# Designing a Minibinder against DsrE

The target was the sulfur reduction protein DsrE from Archaea, and the binder was a minibinder of 69 residues. The structures came from computation, and so did every judgement about binding; nothing here was measured.

Target sequence: METTILIYATHGTYGRDDDSYGTMLMANAALAKGVPTTLLLVDDGVAMAVAGQDTSRLGLPNNLDEITDFLDLGGRLCILRGSLEERGIRKDELVEGAEVVDTGDVVDLIEGHRITLTF

Starting binder sequence: MRERKYKVSVTDRENDDLSFSDDDAKMYIERDDDGKIIEISIEAKDENGNPVSFILEKDDPVVKIIKRR

The two are predicted to dock like this:
């Protein structure tokens, strides 16, 4: 099986900024090495992909910059529909390039990648 | 805040015996002078307490999982 990485991210709140920042550093490092990488956001992780975040008052890095780099490097960004619905988030509130997926797609993604990193 | 700990699982579907999970994993990052990442790793312990690492490094296109017994 080709070396591919799925990053399964469940924690996306800024109250744990090292988790989301570290997650994106891993994702972008993998792409920079030429490893095909998919970032799958579920549960609270879907908040990482909400457009228009402004962290200037928090003094934290803006995760949207890292996601923009990820997409520019050819990364695939998938967001679980059920997690969006549970949080009242619409697809048009997500960054450009986000793909909304369903539970069956999640299973296919997990089975379609050699390496899974769950955060 | 000195060090962040991650609850992380690493699964290798082709080498499942190298897969690991740790609630207290650490992430280490090495950067060049331009700030670009040249190595990133997850350092953890497996279920038996043995050190394990998941490593991406600049000069090696292959992802490495190393277990020390």
């Amino acid at each position: 099986m080709e070396t591919t990485i799925l990053i399964y991210a469940t924690h996306g709140t800024y109250g744990r900024d090292d988790d989301s920042y570290g997650t994106m550093l891993m994702a972008n490092a993998a792409l920079a090495k030429g490893v095909p990488t998919t970032l799958l956001l579920v549960d609270d992780g879907v908040a990482m992909a909400v457009a228009g975040q402004d962290t200037s008052r928090l003094g934290l890095p803006n995760n949207l910059d890292e996601i923009t780099d990820f997409l520019d490097l050819g990364g695939r960004l998938c967001i679980l529909r059920g997690s969006l619905e549970e949080r009242g988030i619409r697809k048009d509130e997500l960054v450009e390039g986000a793909e909304v997926v369903d539970t069956g797609d999640v299973v296919d993604l997990i089975e379609g990648h050699r390496i899974t990193l769950t955060f | 805040m000195r060090e962040r700990k991650y609850k992380v699982s690493v699964t290798d579907r082709e080498n499942d015996d190298l897969s690991f999970s740790d609630d207290d994993a650490k992430m280490y990052i090495e950067r060049d002078d331009d700030g670009k990442i040249i190595e990133i790793s997850i350092e953890a312990k497996d279920e038996n307490g043995n050190p394990v690492s998941f490593i991406l490094e600049k000069d090696d296109p292959v992802v490495k999982i190393i277990k020390r017994r």

## The residue 37 loop and strand 1

The first mutant carried the replacement isoleucine 37 to valine. Ile37 sat in a loop of the binder, where its side chain lightly touched Leu25 and Ala29 on a helix of the target. Each mutant was built on the best design so far, here the starting one, and was carried forward only if it ranked higher. This replacement was predicted to be harmless, no better and no worse, so the starting design stayed in place. Val37 kept a slight touch on the target's Ala29 and lost the one on Leu25. Valine is a little smaller but just as nonpolar, which probably explains why so little changed.

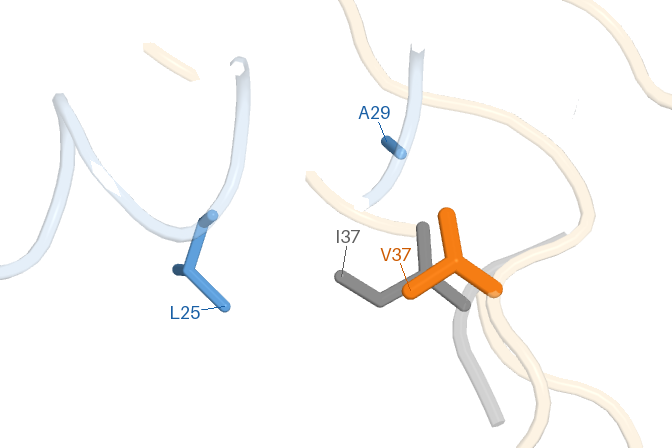
Close-up of isoleucine 37 to valine, with the old side chain in gray, the new one in orange and the target's Leu25 and Ala29 in blue. Dashes in these pictures mark polar contacts in a single prediction; a bond that most other predictions lack is treated as absent in the text.

The next mutant changed threonine 11 to leucine. Thr11 lay in the binder's strand 1, and its backbone was hydrogen-bonded to the backbone of the target's Thr116. Again the computed effect was neutral, and the replacement was not kept. Leu11 held the same backbone pairing and also laid its larger side chain against Thr116. The extra contact brought no predicted gain, perhaps because a nonpolar leucine finds little to match it in a polar threonine.

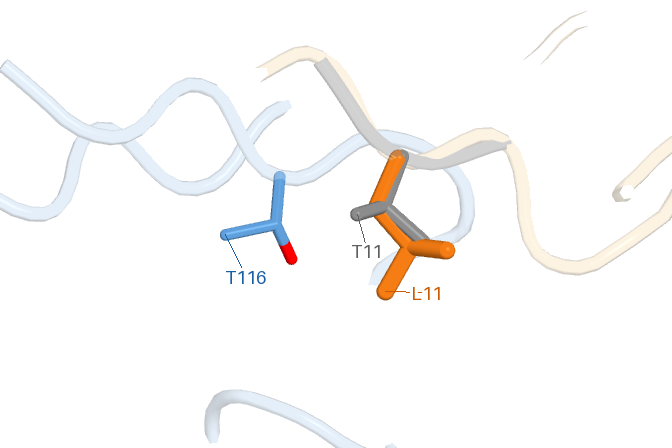
Close-up of threonine 11 to leucine beside the target's Thr116.

## Strand 5, strand 1 and the residue 57 loop

Leucine 56 to isoleucine came next. Leu56, in strand 5 of the binder, rested on the target's Met26, Ala29, Ala30 and the side chain of Lys33, all on one helix. The replacement was predicted to stabilize the complex, plainly though not dramatically, and the mutant became the best design so far. Ile56 itself touched less, keeping only Ala30 and Lys33, while the binder's Ile37 and Ile40 now reached Ala29. Elsewhere, Tyr6 lost its contact with the target's Asp19, and the backbone of Asp60 lost a hydrogen bond to Lys33. The two side chains are equal in size and differ only in branching, so the gain may come from a better fit among neighbors.

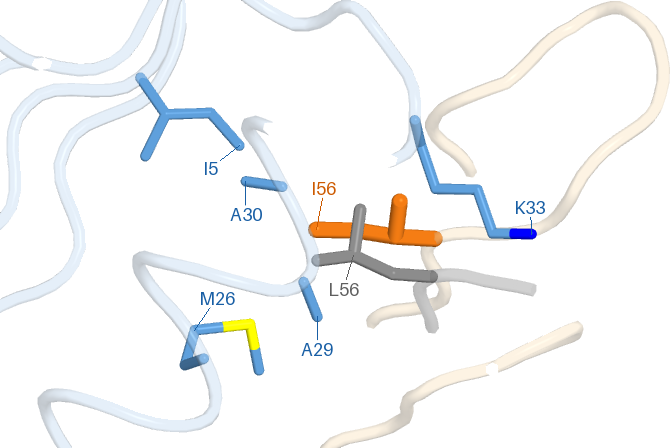
Close-up of leucine 56 to isoleucine, with the target's Ile5, Met26, Ala29, Ala30 and Lys33.

In strand 1, serine 9 was then replaced by threonine. Ser9 met the target through its backbone, hydrogen-bonded to the backbone of Thr118. Predicted binding did not shift appreciably, and serine was retained. Thr9 made the same backbone pairing and nothing new. Both side chains are small and carry a hydroxyl group, which fits the lack of effect.

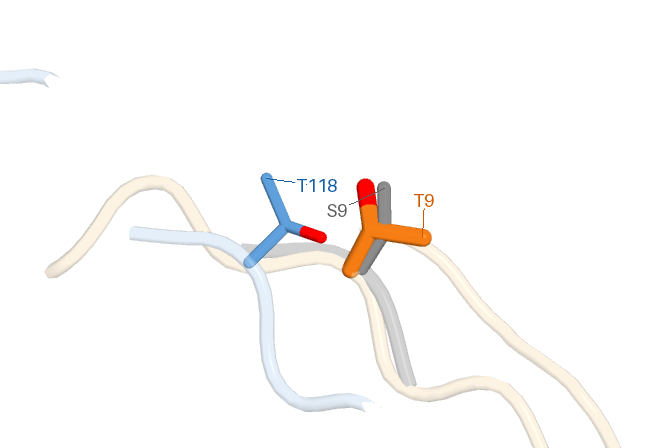
Close-up of serine 9 to threonine beside the target's Thr118.

A mutant with glutamate 57 to lysine followed. Glu57 was in a loop of the binder and came only marginally near the target's Lys33. This replacement was predicted to be harmful, and it was dropped. Lys57 stayed just as marginal, although the binder's Tyr6 regained its contact with the target's Asp19. Placing a positive charge near the positive Lys33 probably introduced some repulsion.

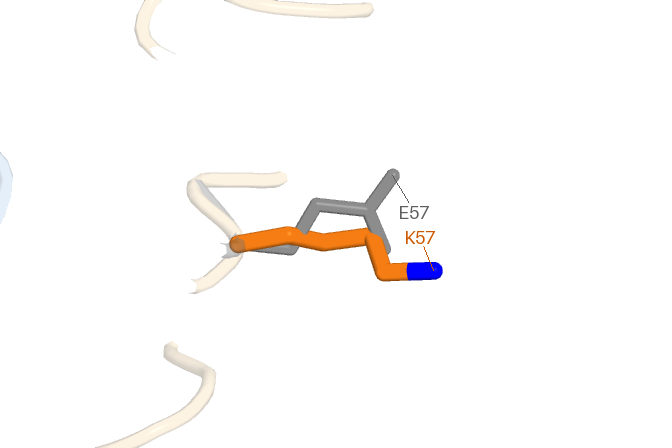
Close-up of glutamate 57 to lysine, where no target residue is close enough to be drawn.

The same loop position was tried again, this time as glutamate 57 to glutamine. The starting point was unchanged: Glu57, lightly touching the target's Lys33. Here the complex was predicted to be stabilized, by a clear margin, and Gln57 was carried forward. Its own touch on Lys33 was no stronger. Ile56 regained contact with the target's Met26, while Arg4 of the binder lost a salt bridge with Asp18. These contacts do not explain the gain, and neither does simple attraction between charges, since glutamate should have suited Lys33 better than glutamine does.

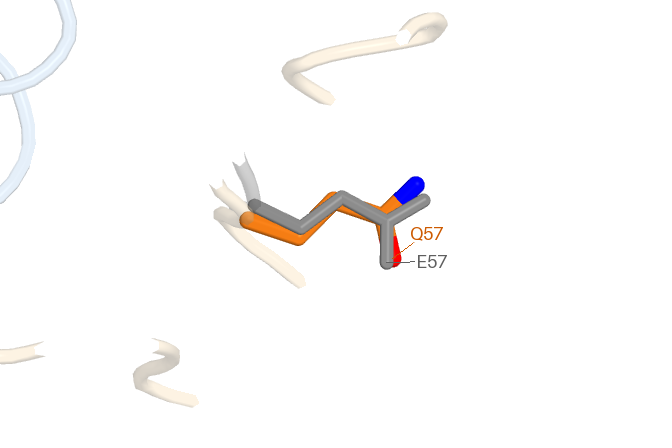
Close-up of glutamate 57 to glutamine, where no target residue is close enough to be drawn.

## The binder's sheet across the target

One mutant combined threonine 11 to isoleucine with methionine 27 to threonine. Thr11 kept its backbone pairing with the target's Thr116, and Met27, in strand 3, lay against the target's Gly22, Met26 and Phe119. Together the replacements were predicted to destabilize the complex severely, and neither was kept. The model no longer placed the binder with confidence, so there were no new contacts to interpret. Threonine is shorter and more polar than methionine and would be expected to suit this nonpolar site poorly, but the pair was never separated.

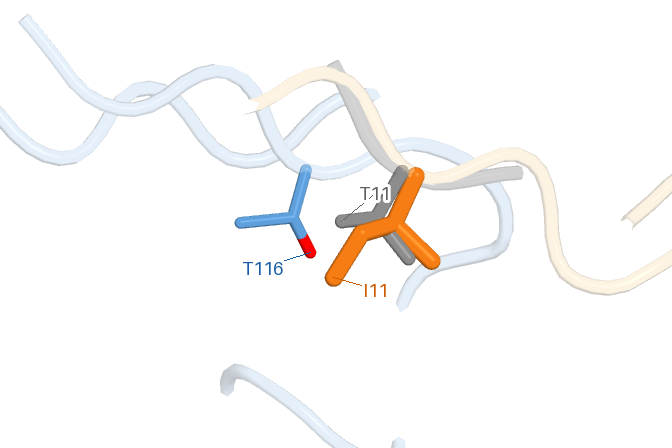
Close-up of threonine 11 to isoleucine beside the target's Thr116.

Isoleucine 42 to phenylalanine was tested on strand 4, where Ile42 rested on the target's Met26. The predicted harm was large, and isoleucine stayed. Phe42 did touch Met26 and also reached Phe119, yet Met27 lost its own contact with Phe119, and Ile37 lost both its contact with Ala29 and its backbone hydrogen bond to Lys33. The bulkier ring probably disturbed its neighbors more than its added contact repaid.

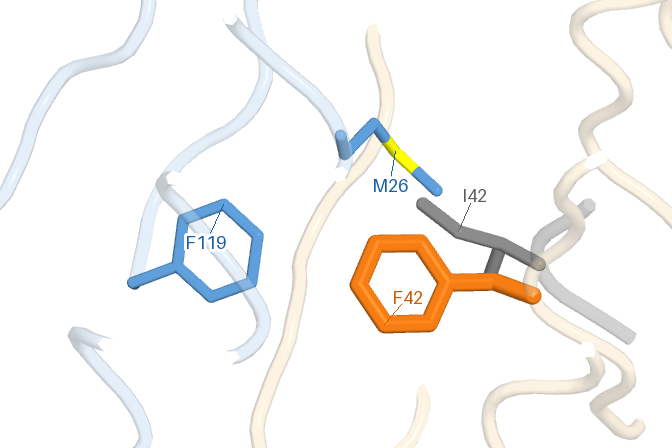
Close-up of isoleucine 42 to phenylalanine, with the target's Met26 and Phe119.

Another mutant paired arginine 13 to histidine with isoleucine 56 to arginine. Arg13, in a loop, touched the target's Glu111 and Arg114 and shared a backbone hydrogen bond with Arg114; Ile56 covered Met26, Ala30 and Lys33. The pair was predicted to be strongly harmful and was rejected. No reliable placement remained from which to read contacts. A positive charge at position 56, beside Lys33 and among nonpolar residues, is a likely contributor, though the share due to histidine 13 is unknown.

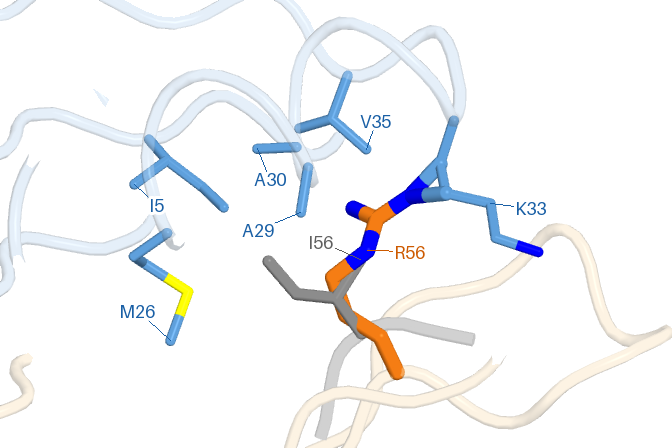
Close-up of isoleucine 56 to arginine, with the target's Ile5, Met26, Ala29, Ala30, Lys33 and Val35.

Then isoleucine 38 became methionine. Ile38, in strand 4, made only slight contact with the target's Lys33. Small as that contact was, the replacement was predicted to destabilize the complex greatly, and the best design so far was left as it was. Met38 had no lasting contact with the target. Meanwhile Arg4 gained contacts with Asp17 and Asp18, including a salt bridge with Asp18. Nothing in these contacts accounts for so large a loss.

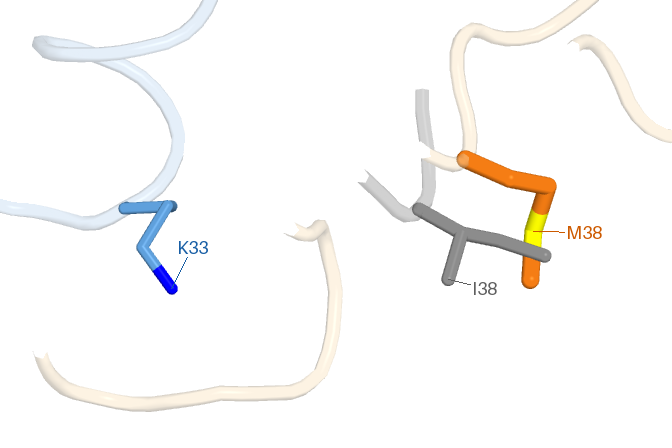
Close-up of isoleucine 38 to methionine beside the target's Lys33.

## The binder's first residues and their neighbors

Arginine 2 to aspartate was tried together with valine 10 to lysine. Arg2, in the loop before strand 1, formed a salt bridge with the target's Asp18, while Val10, within that strand, lay against Leu117. Modelled binding fell sharply, so the mutant was set aside. Its interface could not be placed reliably. Both replacements look unfavorable on charge, one setting aspartate toward an aspartate and the other lysine against a leucine, but their effects cannot be told apart.

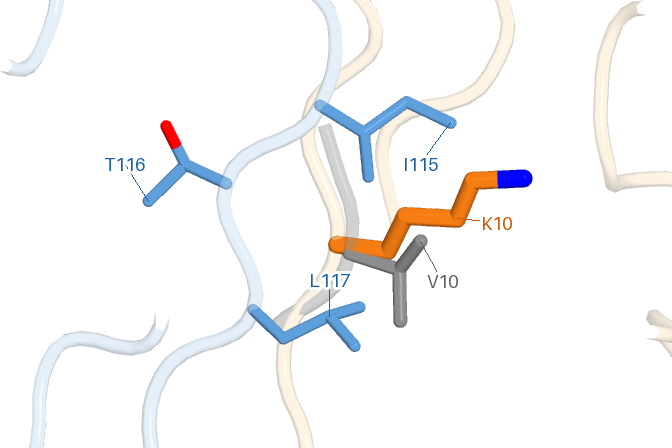
Close-up of valine 10 to lysine, with the target's Ile115, Thr116 and Leu117.

The next pair was arginine 2 to methionine and methionine 27 to leucine. As before, Arg2 bridged to the target's Asp18 and Met27 covered Gly22, Met26 and Phe119. Taken together, these replacements were predicted to be harmless, and the best design so far did not change. Met2 made no lasting contact. Leu27 held on to Gly22 and Met26 but not Phe119, and Ile37 and Ile40 lost their contacts with Ala29. Leucine is nonpolar and close to methionine in size, which may be why it was tolerated, unless the two effects offset each other.

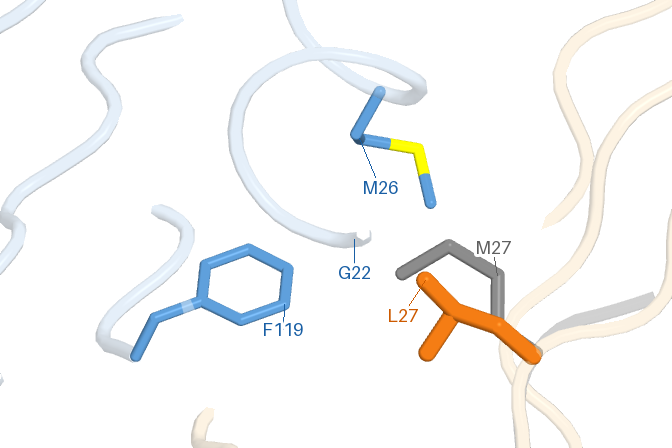
Close-up of methionine 27 to leucine, with the target's Gly22, Met26 and Phe119.

Position 2 was next changed alone, from arginine to asparagine, again removing the side chain that bridged to the target's Asp18. The prediction barely moved, and Arg2 was retained. Asn2 had no steady contact with the target. Ile37 gained Leu25 but lost its backbone hydrogen bond to Lys33, while Val62 came against Lys33 and Val63 against Val35. The uncharged asparagine cannot form a salt bridge, so the one made by Arg2 seems to have added little.

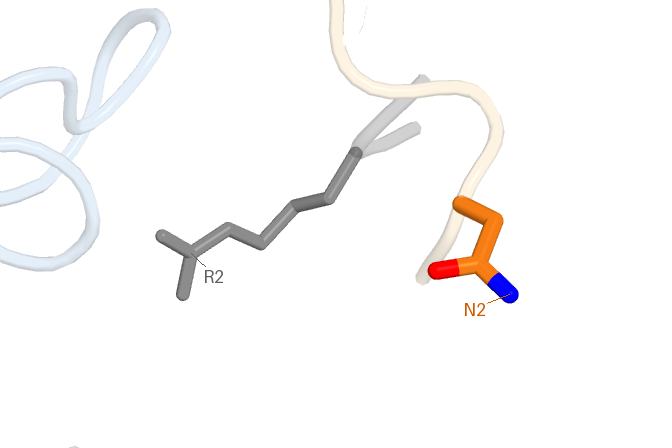
Close-up of arginine 2 to asparagine, with the old binder laid onto the new pose and no target residue close enough to be drawn.

Arginine 2 to lysine was then joined by isoleucine 40 to valine. Arg2 had its salt bridge with the target's Asp18, and Ile40, in strand 4, touched Leu25, Met26 and Ala29. The combination was predicted to be neutral, and it was not adopted. Lys2 found no steady partner despite its positive charge. Val40 kept Met26 and Ala29 and gave up Leu25, a modest loss that fits its slightly smaller nonpolar side chain.

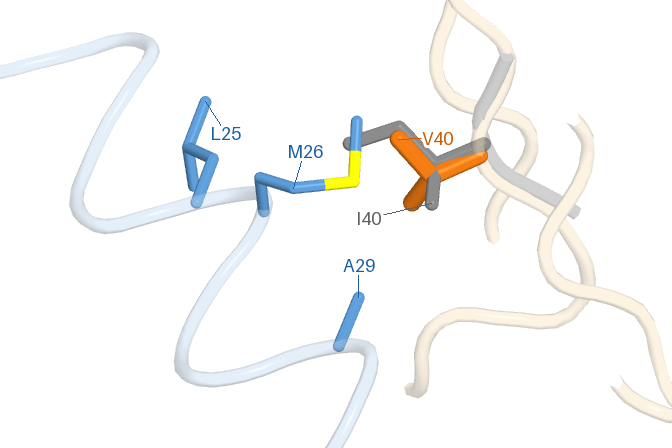
Close-up of isoleucine 40 to valine, with the target's Leu25, Met26 and Ala29.

## Strand 4, the residue 57 loop and strand 3

Serine 41 to leucine altered a strand 4 residue that had no steady contact with the target. It was predicted to be harmful, to a moderate degree, and serine was kept. Leu41 did not touch the target either, so the contacts offer no explanation.

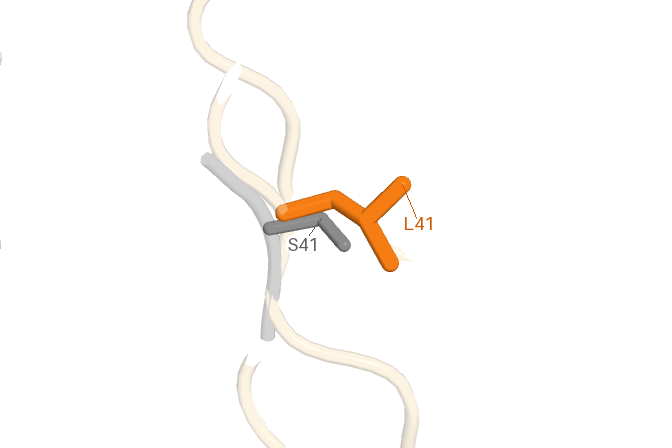
Close-up of serine 41 to leucine, where no target residue is close enough to be drawn.

Serine 9 to threonine then returned, now alongside glutamine 57 to glycine. Ser9 was paired through its backbone with the target's Thr118, and Gln57 only grazed Lys33. This mutant was predicted to be clearly more stable in complex, and both replacements were carried forward. Thr9 preserved the backbone pairing, and Gly57 still grazed Lys33. Arg4 gained contact with Asp18 and Val63 with Val35, while Ile37 lost its backbone hydrogen bond to Lys33. Threonine 9 had been neutral alone in an earlier background, so glycine 57 may account for much of the gain, but it was not tested by itself.

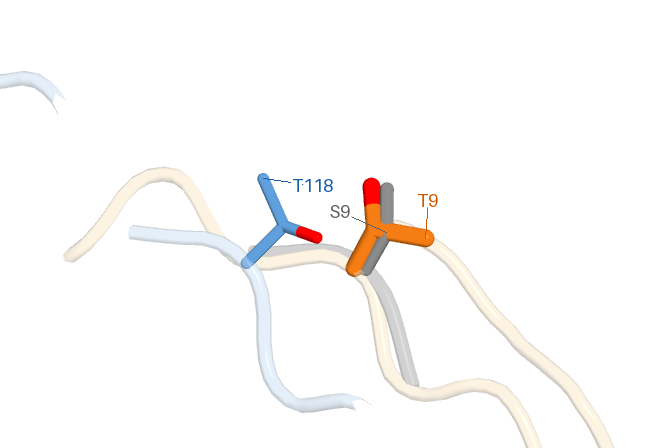
Close-up of serine 9 to threonine, made together with glutamine 57 to glycine, beside the target's Thr118.

On strand 3, isoleucine 29 was replaced by valine. Ile29 made slight contact with the target's Leu25. The change was predicted to be harmless, and isoleucine remained. Val29 made the same slight contact, as its similar nonpolar character would suggest.

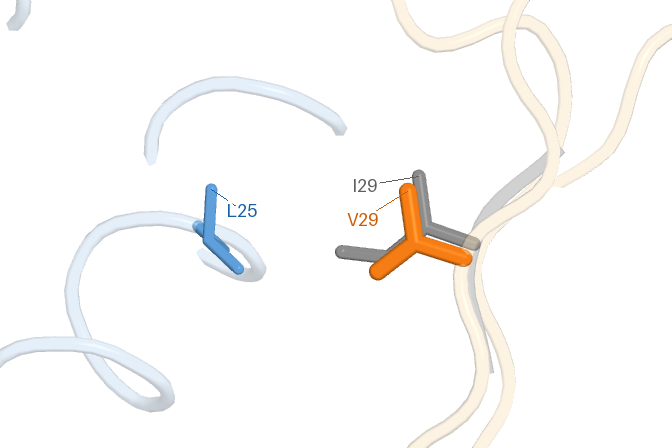
Close-up of isoleucine 29 to valine beside the target's Leu25.

Arginine 4 to histidine was combined with methionine 27 to tyrosine. Arg4 lay against the target's Asp18 and formed a salt bridge with it; Met27 covered Gly22, Met26 and Phe119. The pair was predicted to destabilize the complex to a moderate extent, and it was discarded. His4 formed a hydrogen bond to Asp19 in place of the bridge to Asp18, while Tyr27 touched the same target residues as methionine had. Losing the salt bridge is a plausible cause, but a burden from the larger, more polar tyrosine cannot be excluded.

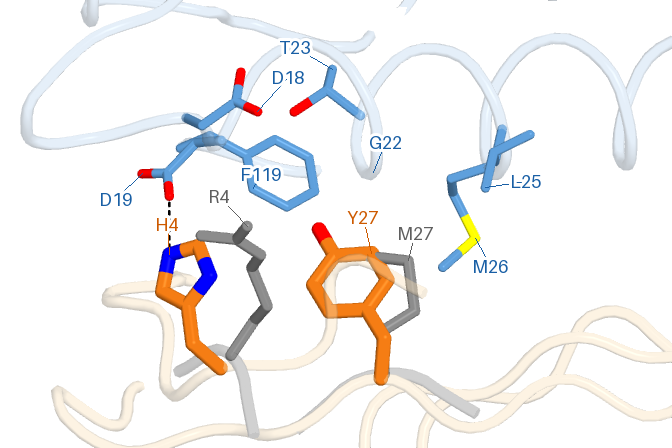
Close-up of methionine 27 to tyrosine and arginine 4 to histidine, with the target's Asp18, Asp19, Gly22, Thr23, Leu25, Met26 and Phe119.

## The whole interface

The overall best design was therefore the one with threonine 9, isoleucine 56 and glycine 57. It was predicted to bind far better than the starting design, with a confidently modelled interface.

Best binder sequence: MRERKYKVTVTDRENDDLSFSDDDAKMYIERDDDGKIIEISIEAKDENGNPVSFIIGKDDPVVKIIKRR

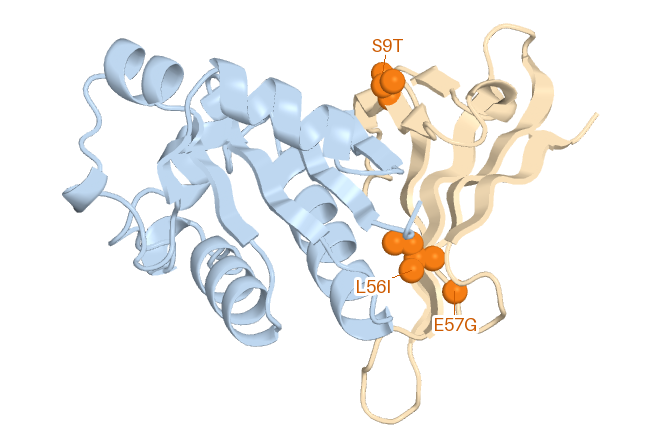
The whole final complex, with the target in pale blue, the binder in pale orange and the side chains that differ from the start shown as orange spheres.

## What this target wants from a binder

The predictions favor a nonpolar surface against the target's helix around Leu25, Met26, Ala29 and Ala30. Positions 40, 42, 54 and 56 of the binder supply most of it. Isoleucine was favored over leucine at 56, and valine at 40 looked tolerable, though it was tested only with a change at position 2. Phenylalanine at 42 was strongly disfavored. Position 27 bridges this helix and Phe119; methionine served well, and leucine appeared acceptable in a pair. Threonine and tyrosine there belonged to unfavorable pairs, so the case against them is weaker.

Along the target's edge from Arg114 to Thr118, the binder's strand 1 and the loop after it need to keep their backbone pairing, through residues 9, 11 and 13. Side chains at 9 and 11 had some freedom. Between them, Val10 meets Leu117, where a nonpolar residue makes sense; lysine was tried only in a pair that failed badly in prediction.

Charge matters by location. Arg4 complements Asp18, and Asp12 and Glu14 complement Arg114, although the last two were never varied. The salt bridge from Arg2 seems dispensable. Near Lys33, added positive charge is best avoided: lysine 57 was predicted to be harmful, and arginine 56 appeared in a strongly harmful pair. At position 57, glutamine was favored over glutamate, and glycine did well alongside threonine 9.

Finally, light contact with the target does not make a position free to change. Methionine 38 and leucine 41 were both predicted to be harmful, for reasons the contacts do not show, so the predictions favor keeping isoleucine and serine there.